The binder covers a surface of the hydrogenase maturation factor HypA, from Actinomycetes, made up of an exposed strand edge and the helices beside it. The binder's second strand pairs with that edge, while its loops and helices lie against the target's helices. The structures and effects on binding described here are a model's presumably sensible estimates, and none has been measured.

Target sequence: MHELAIAEAIIGGIEHNAAGRRVHSVTVAVGDLCAVVPDALRFCFDLAAEDTVAEGAELLIDPVPGRARCRGCGADFILRDPILLCECGSADVEVVAGRELRIRSMEVSDPCAQPADAAKTARP

Starting binder: QFYDEYSPIILRIRRTPKGLFIEFDLDLGKVIKFEDYTFEEMIEHVSRKYSPRATEKFLRFFLANHV

Here is the predicted structure of the unmutated complex.
Amino acid sequence: MHELAIAEAIIGGIEHNAAGRRVHSVTVAVGDLCAVVPDALRFCFDLAAEDTVAEGAELLIDPVPGRARCRGCGADFILRDPILLCECGSADVEVVAGRELRIRSMEVSDPCAQPADAAKTARP
Amino acid sequence: QFYDEYSPIILRIRRTPKGLFIEFDLDLGKVIKFEDYTFEEMIEHVSRKYSPRATEKFLRFFLANHV
Repeated sequence: MHELAIAEAIIGGIEHNAAGRRVHSVTVAVGDLCAVVPDALRFCFDLAAEDTVAEGAELLIDPVPGRARCRGCGADFILRDPILLCECGSADVEVVAGRELRIRSMEVSDPCAQPADAAKTARP
Repeated sequence: QFYDEYSPIILRIRRTPKGLFIEFDLDLGKVIKFEDYTFEEMIEHVSRKYSPRATEKFLRFFLANHV
């Protein structure tokens, strides 16, 4: 099941980059052509996040539309289904978007409350 | 792998009421292994990697939604 593998990769990226901070949310770009079921990905994320800095974090899924470029007429167009056919009638098309699996951002806390508390304390 | 695949370029950091908002761009496609597990192989994977509690939750979800 590929949603589990994706969730495991997300947690790995979070843990590596959070520097020990509690994670409140993470935003992941998921291409429409990846055949990802959002509810399954959310479940697998919540499961994989247990006992990590990401436990209880919200997974925000940013869908990326499928796009193709026609080599026949040069048009860029949206792929709504797996049929690779340009409106000009050419089947000579290249998929240029919609297969993304990327972490775009995360919101984290200060695990020691140092940055926020230090800023308030340091202000005159 | 020589380069750490989990080391993205950090694009921006902003302060928020909850702490910090970190913008970066990490390609998960380089670290994902898509495998065609049998049911038994998937159970072995989950049992090896996760707690008994987490494994039970996964099994219940899988059987309810992927049978």

Target residues are marked as the target's or HypA's, and all others belong to the binder. Each variant is made from and compared with the working design, the best one up to that point.

## Positions 28 and 50

What does L28F/Y50F do to the starting binder?

It lowers predicted affinity. In the loop after the second strand, F28 keeps leucine's contacts around target I10 and L101 and also reaches target I6 and V28. F50, in the loop before the third helix, lacks the hydroxyl that bonded to target E8. Crowding at 28 or the missing bond could be responsible, and neither mutation is kept.

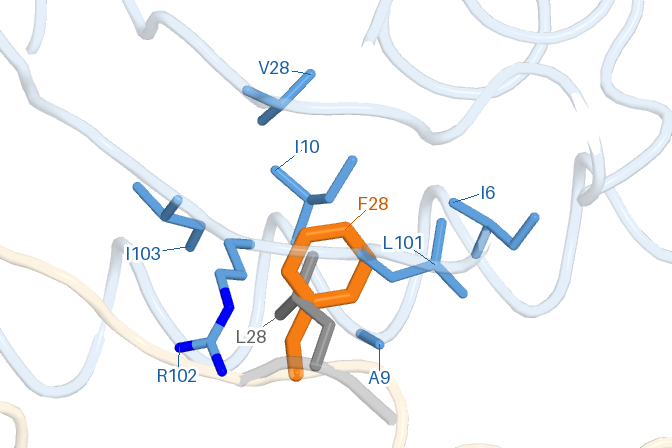
L28F near target I6, I10, V28 and L101, with the old side chain gray, the new one orange and target residues blue. Only one of the repeated predictions is pictured each time, with dashes for its possible hydrogen bonds; only those that persist from model to model count as bonds in the text.

## In and around the second strand

How does K18R/F24M/G29R fare?

It is computed to be favorable and becomes the working design. Loop residue R18 adds a salt bridge to target E107. Where glycine only grazed target L101, R29 rests against it and hydrogen bonds to the backbone of target R99. M24 keeps the strand pairing and nonpolar contact with target I103 and M106. The new polar bonds may help, but no mutation is tested alone.

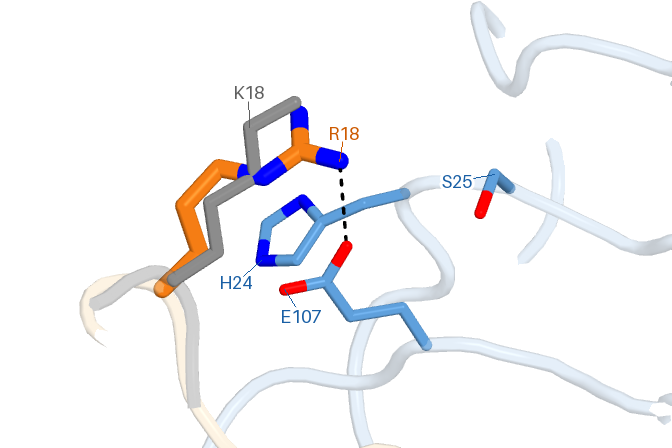
K18R beside target H24, S25 and E107.

## The third helix

What follows from K57R/F61Y?

Predicted affinity is higher, and both mutations carry forward. R57 preserves lysine's salt bridge to target E50. Y61 still lies against target A40 and F43, and now hydrogen bonds to the backbone of that alanine. Adding a hydroxyl while keeping the ring plausibly helps, though arginine may also contribute.

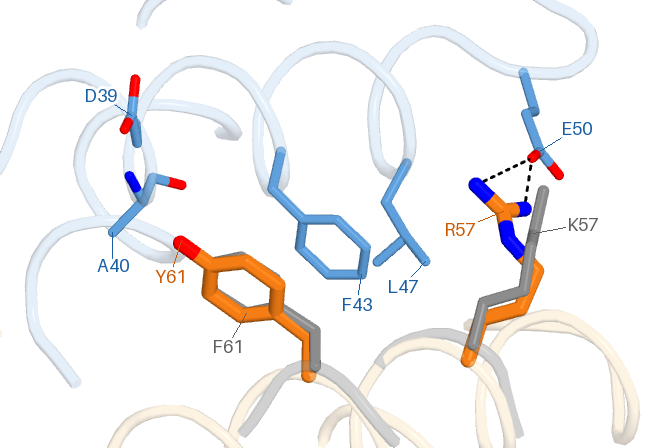
F61Y and K57R with target A40, F43 and E50.

## Loop positions 19 and 50

What is the effect of G19F/Y50K?

The predicted effect is negative, so the pair is dropped. K50 exchanges the bond to target E8 for bonds to the backbone of target A48 and E50. F19 touches more of HypA than glycine did, but nearby T16 and R18 lose their hydrogen bonds to target E107 and H24, suggesting that the ring disturbs this loop.

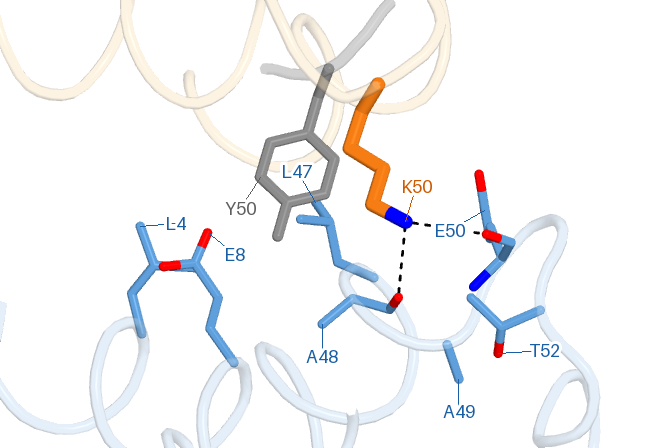
Y50K among target E8, L47, A48 and E50.

## Positions 20 and 35

How does L20V/E35Q compare?

Predicted affinity is about the same, and the working design stands. V20 gives up leucine's contact with target D110 but still pairs with target V108 through its backbone, which needs no particular side chain. Loop position 35 has no lasting contact with HypA before or after.

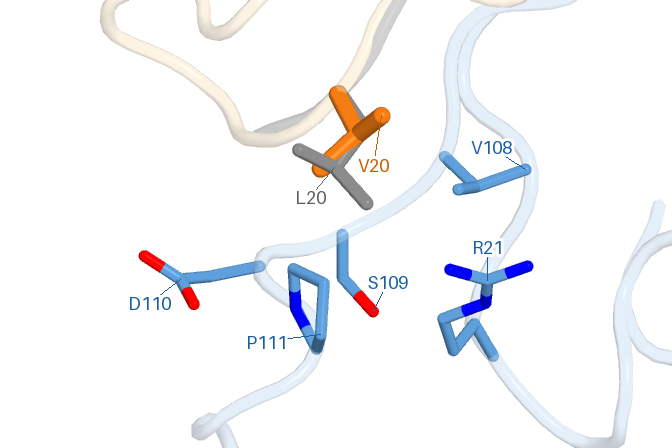
L20V near target R21, V108 and D110.

## Both ends of the second strand

What comes of L20I/F21R/R29F?

The set is computed to be neutral and is not kept. I20 retains the strand pairing, and binder R21 adds a hydrogen bond to target S105 and a salt bridge to target E107. F29 meets target C34 but loses arginine's bond to target R99. Gains and losses may cancel.

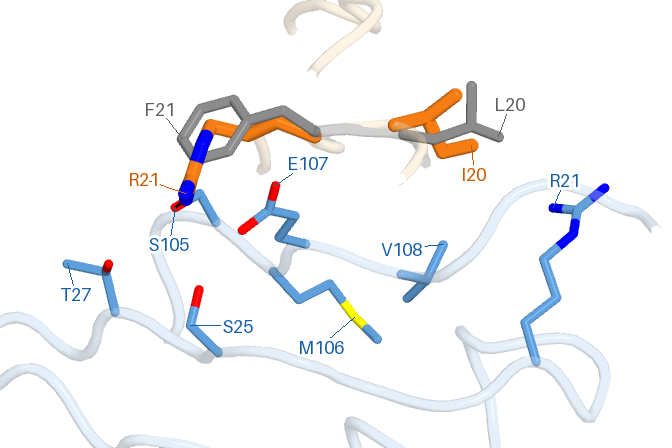
L20I and F21R with target S105, E107 and V108.

## Positions 19, 20 and 28

What happens with G19K/L20Y/L28Y?

Predicted affinity is far lower, and the variant is discarded. The binder shifts along the strand edge: Y20 pairs with target M106 instead of V108, and K19 lies against target S105 and E107. Y28 loses leucine's seat among target A9, I10, L101 and I103, while Y6 leaves the target's first helix. That nonpolar pocket may reject a bulky, polar-tipped ring, although any of these mutations could drive the shift.

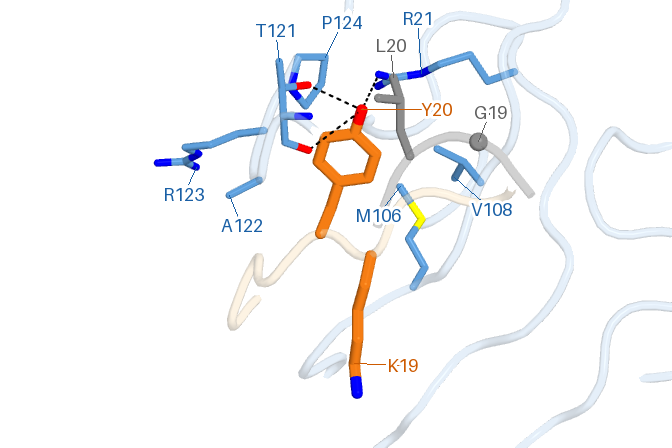
L20Y and G19K near target R21, M106 and V108, with the old binder laid onto the new pose.

## Positions 24 and 57

Where does M24V/R57W lead?

It is computed to be strongly unfavorable and is left behind. The shorter V24 keeps its strand pairing but no longer reaches target M106. W57 leans on target F43 and forfeits the salt bridge to target E50. Weakening strand and helix contacts together may explain the size of the drop.

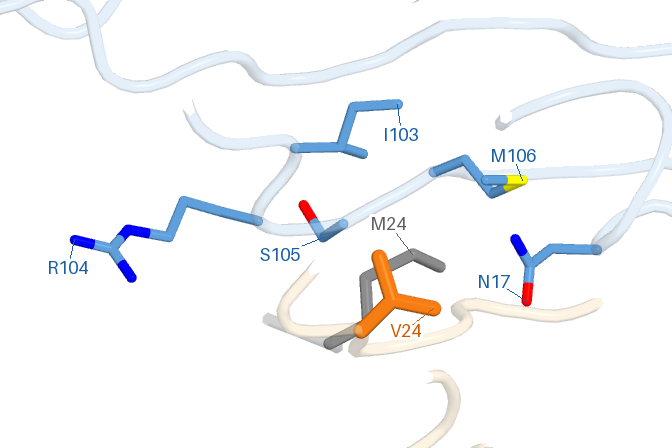
M24V beside target I103, R104 and M106.

## Positions 21, 25 and 54

What about F21L/D25Q/A54R?

The predicted effect is neutral, leaving the working design as it is. On the third helix, alanine only touched target L47, whereas R54 also bonds to its backbone and forms a salt bridge with target E50. L21 keeps contact with target S105. Q25 loses salt bridges to target R102 and R104, possibly offsetting a gain elsewhere.

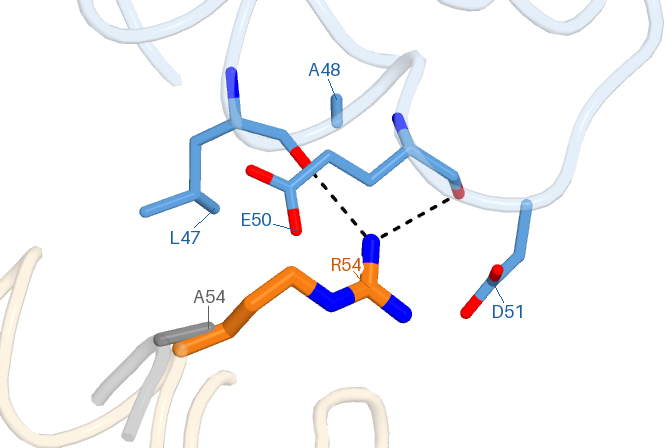
A54R near target L47, A48 and E50.

## Around the hairpin turn

How does the design respond to P17T/L20E?

Predicted affinity holds roughly steady, and neither mutation is adopted. E20 trades contact with target D110 for a salt bridge to target R21, with its backbone pairing intact. Such a bridge may add little if water competes for the charges. Position 17 forms no stable contact either way.

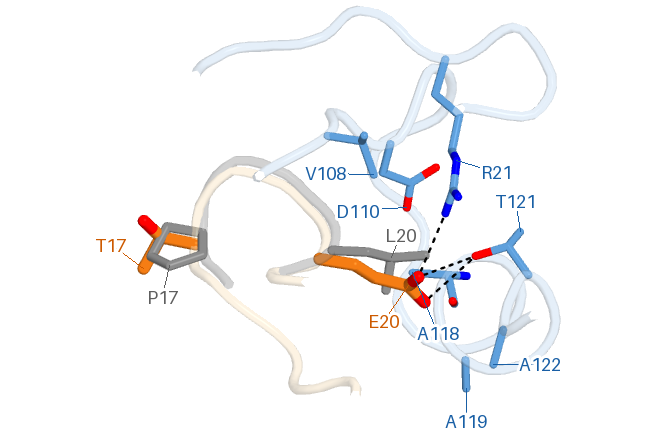
L20E and P17T with target R21, V108 and D110.

## Positions 26 and 50

What does L26K/Y50F bring?

Its predicted effect is negative, so L26 and Y50 stay. K26 remains paired with target I103 but loses contact with target G13 and brings charge to a nonpolar spot. F50 touches target E8 but cannot hydrogen bond to it. That loss recurs with each replacement of Y50 so far, though always alongside another mutation.

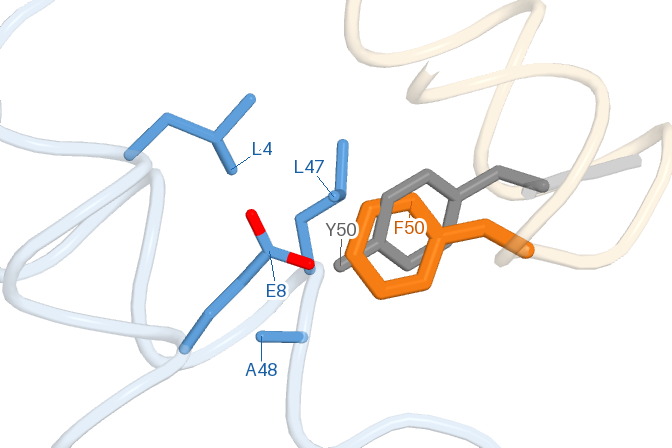
Y50F among target L4, E8, L47 and A48.

## A loop and the third helix

How does V31L/R57N/Y61V turn out?

It is computed to be unfavorable and is set aside. The short, neutral N57 loses the salt bridge to target E50. V61 still touches target F43 but gives up both contact and hydrogen bond with target A40. These seem likelier causes than L31, which meets target A9 as valine did.

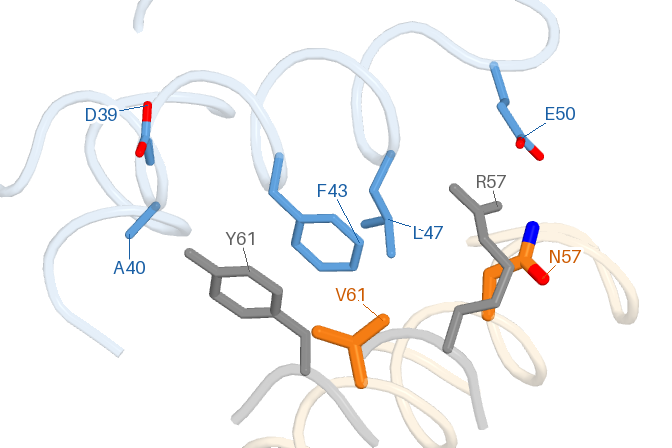
Y61V and R57N with target A40, F43 and E50.

## Positions 25, 35 and 45

What results from D25R/E35N/H45D?

Predicted affinity is essentially unchanged, and the variant is not retained. R25 replaces salt bridges with a like charge near target R102. On the second helix, D45 loses histidine's bond to target E8, while N35 still has no stable partner. The contacts do not explain why this is tolerated.

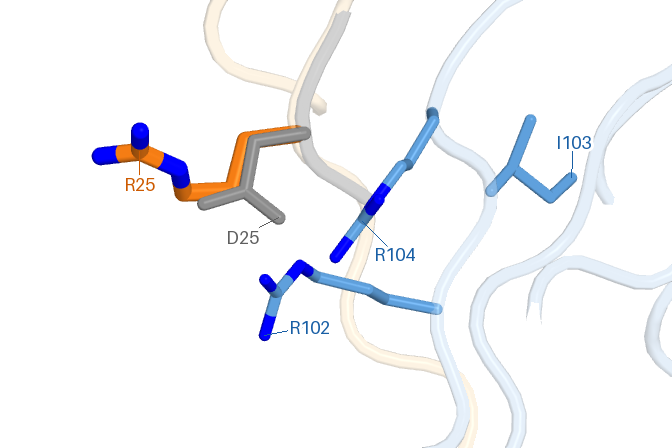
D25R beside target R102, I103 and R104.

## Positions 17, 21 and 32

Where does P17K/F21L/I32V stand?

It is computed to be neutral, so nothing carries forward. Loop residue V32 settles against target A5, I6 and A9, which isoleucine only brushed, but V31 loses contact with target A9. L21 moves from target S105 to E107, and K17 finds no steady partner. The contacts seem mostly redistributed.

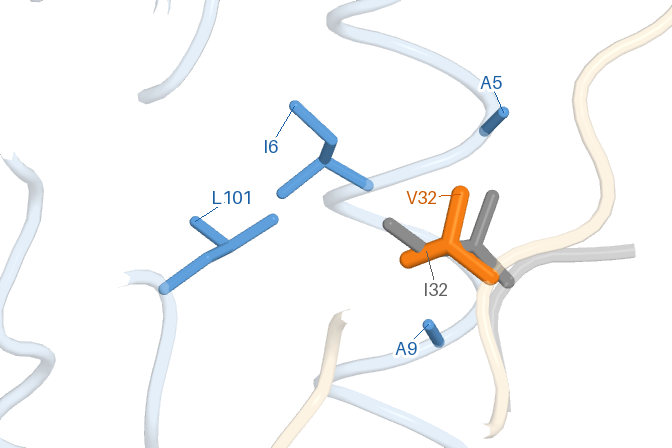
I32V near target A5, I6 and A9.

## Tryptophan at 26 and 58

What does L26W/F58W do?

Predicted affinity is lower, and both mutations are dropped. W26 extends to target H16 and N17, while Y6 loses its contacts with target G12, G13 and H16, as if displaced by the large ring. On the third helix, W58 keeps target L4 but loses target M1 and L47.

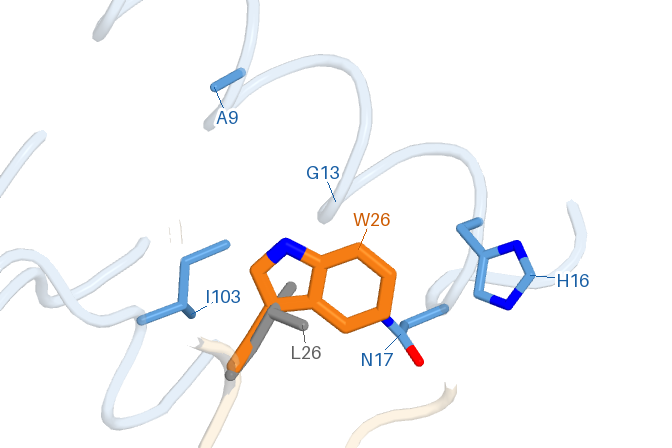
L26W among target G13, H16, N17 and I103.

## The first helix and second strand

How does Y6H/D25Y perform?

The predicted effect is negligible, and the working design remains. H6 reproduces tyrosine's contacts over target G12, G13 and H16, where the glycines plausibly leave room for a flat ring. Y25 rests on target R102 without a salt bridge, again suggesting that the charge at 25 is dispensable.

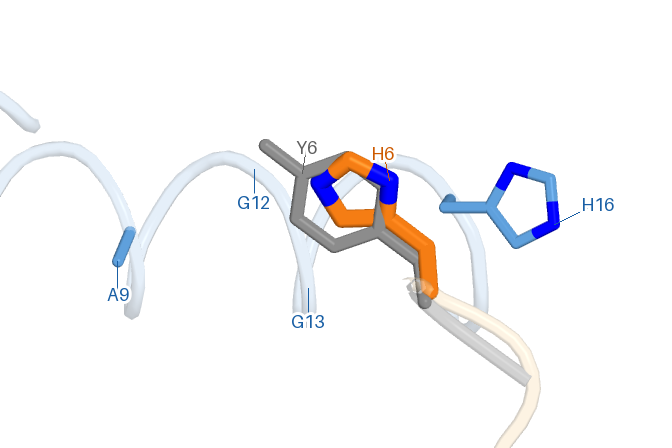
Y6H over target G12, G13 and H16.

## Positions 21 and 57

What is the outcome of F21H/R57N?

The pair is computed to be unfavorable and is not kept. H21 touches target S105 as phenylalanine did, while N57 loses the salt bridge to target E50. Other replacements at 21 appear in neutral variants, so the missing bridge is the likelier cause, though T16 and V31 also lose contacts.

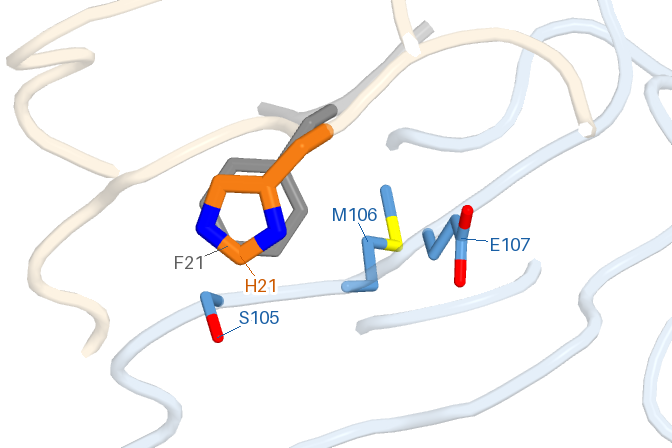
F21H beside target S105, M106 and E107.

## Positions 8 and 54

What happens with P8A/A54Q?

Predicted affinity is higher, and this becomes the working design. Q54 keeps alanine's contact with target L47 and adds hydrogen bonds to its backbone and to target E50. Proline only rested against target N17, whereas A8 bonds to it through the backbone, perhaps using the amide hydrogen that proline lacks. Neighboring S7 gains a bond to target H16. Either mutation could account for the gain.

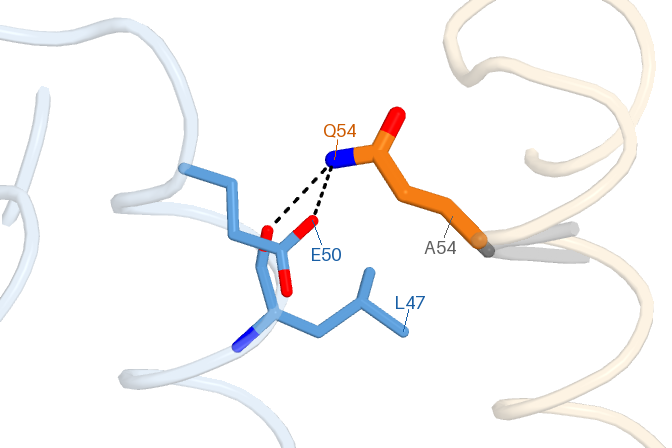
A54Q with target L47 and E50.

## What HypA wants from a binder

Which design is best overall?

It carries P8A/K18R/F24M/G29R/A54Q/K57R/F61Y. Its predicted affinity is far higher than the starting binder's, and its interface is modelled with confidence.

Final binder: QFYDEYSAIILRIRRTPRGLFIEMDLDLRKVIKFEDYTFEEMIEHVSRKYSPRQTERFLRYFLANHV

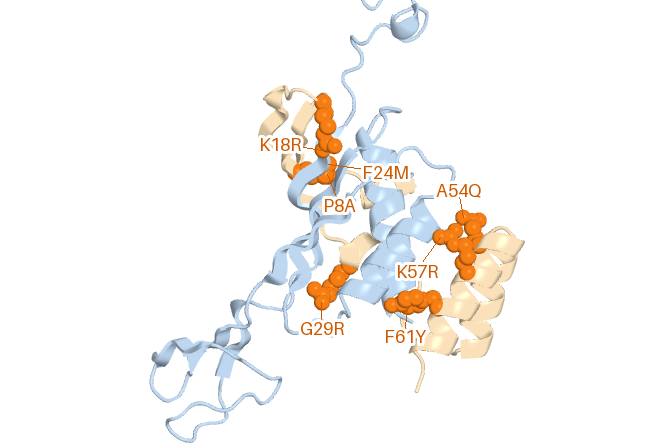
The final complex, with the target pale blue, the binder pale orange and side chains that differ from the start as orange spheres.

What do the predictions favor?

Because mutations come in groups, the preferences at single positions are inferences. The predictions favor a strand whose backbone at 20, 22, 24, 26 and 28 pairs with HypA from V108 back to L101. Its nonpolar side chains need the appropriate size: methionine at 24 to reach target M106, and leucines at 26 and 28 between the target's strand and first helix. A flat ring at 6 covers target G12 and G13.

Around this core, the predictions favor a positive charge at 57 for target E50, and tyrosines at 50 and 61 to bond with target E8 and A40. Arginines at 18 and 29, alanine at 8 and glutamine at 54 add polar bonds in favorable variants. Positions 17, 21, 25 and 35 appear tolerant, as does 20 for valine, isoleucine or glutamate.

The predictions argue against aromatic rings at 26 or 28, lysine at 26, valine at 24 or 61, tryptophan at 58 and large replacements for G19. They also disfavor giving up the hydroxyl at 50 or the charge at 57.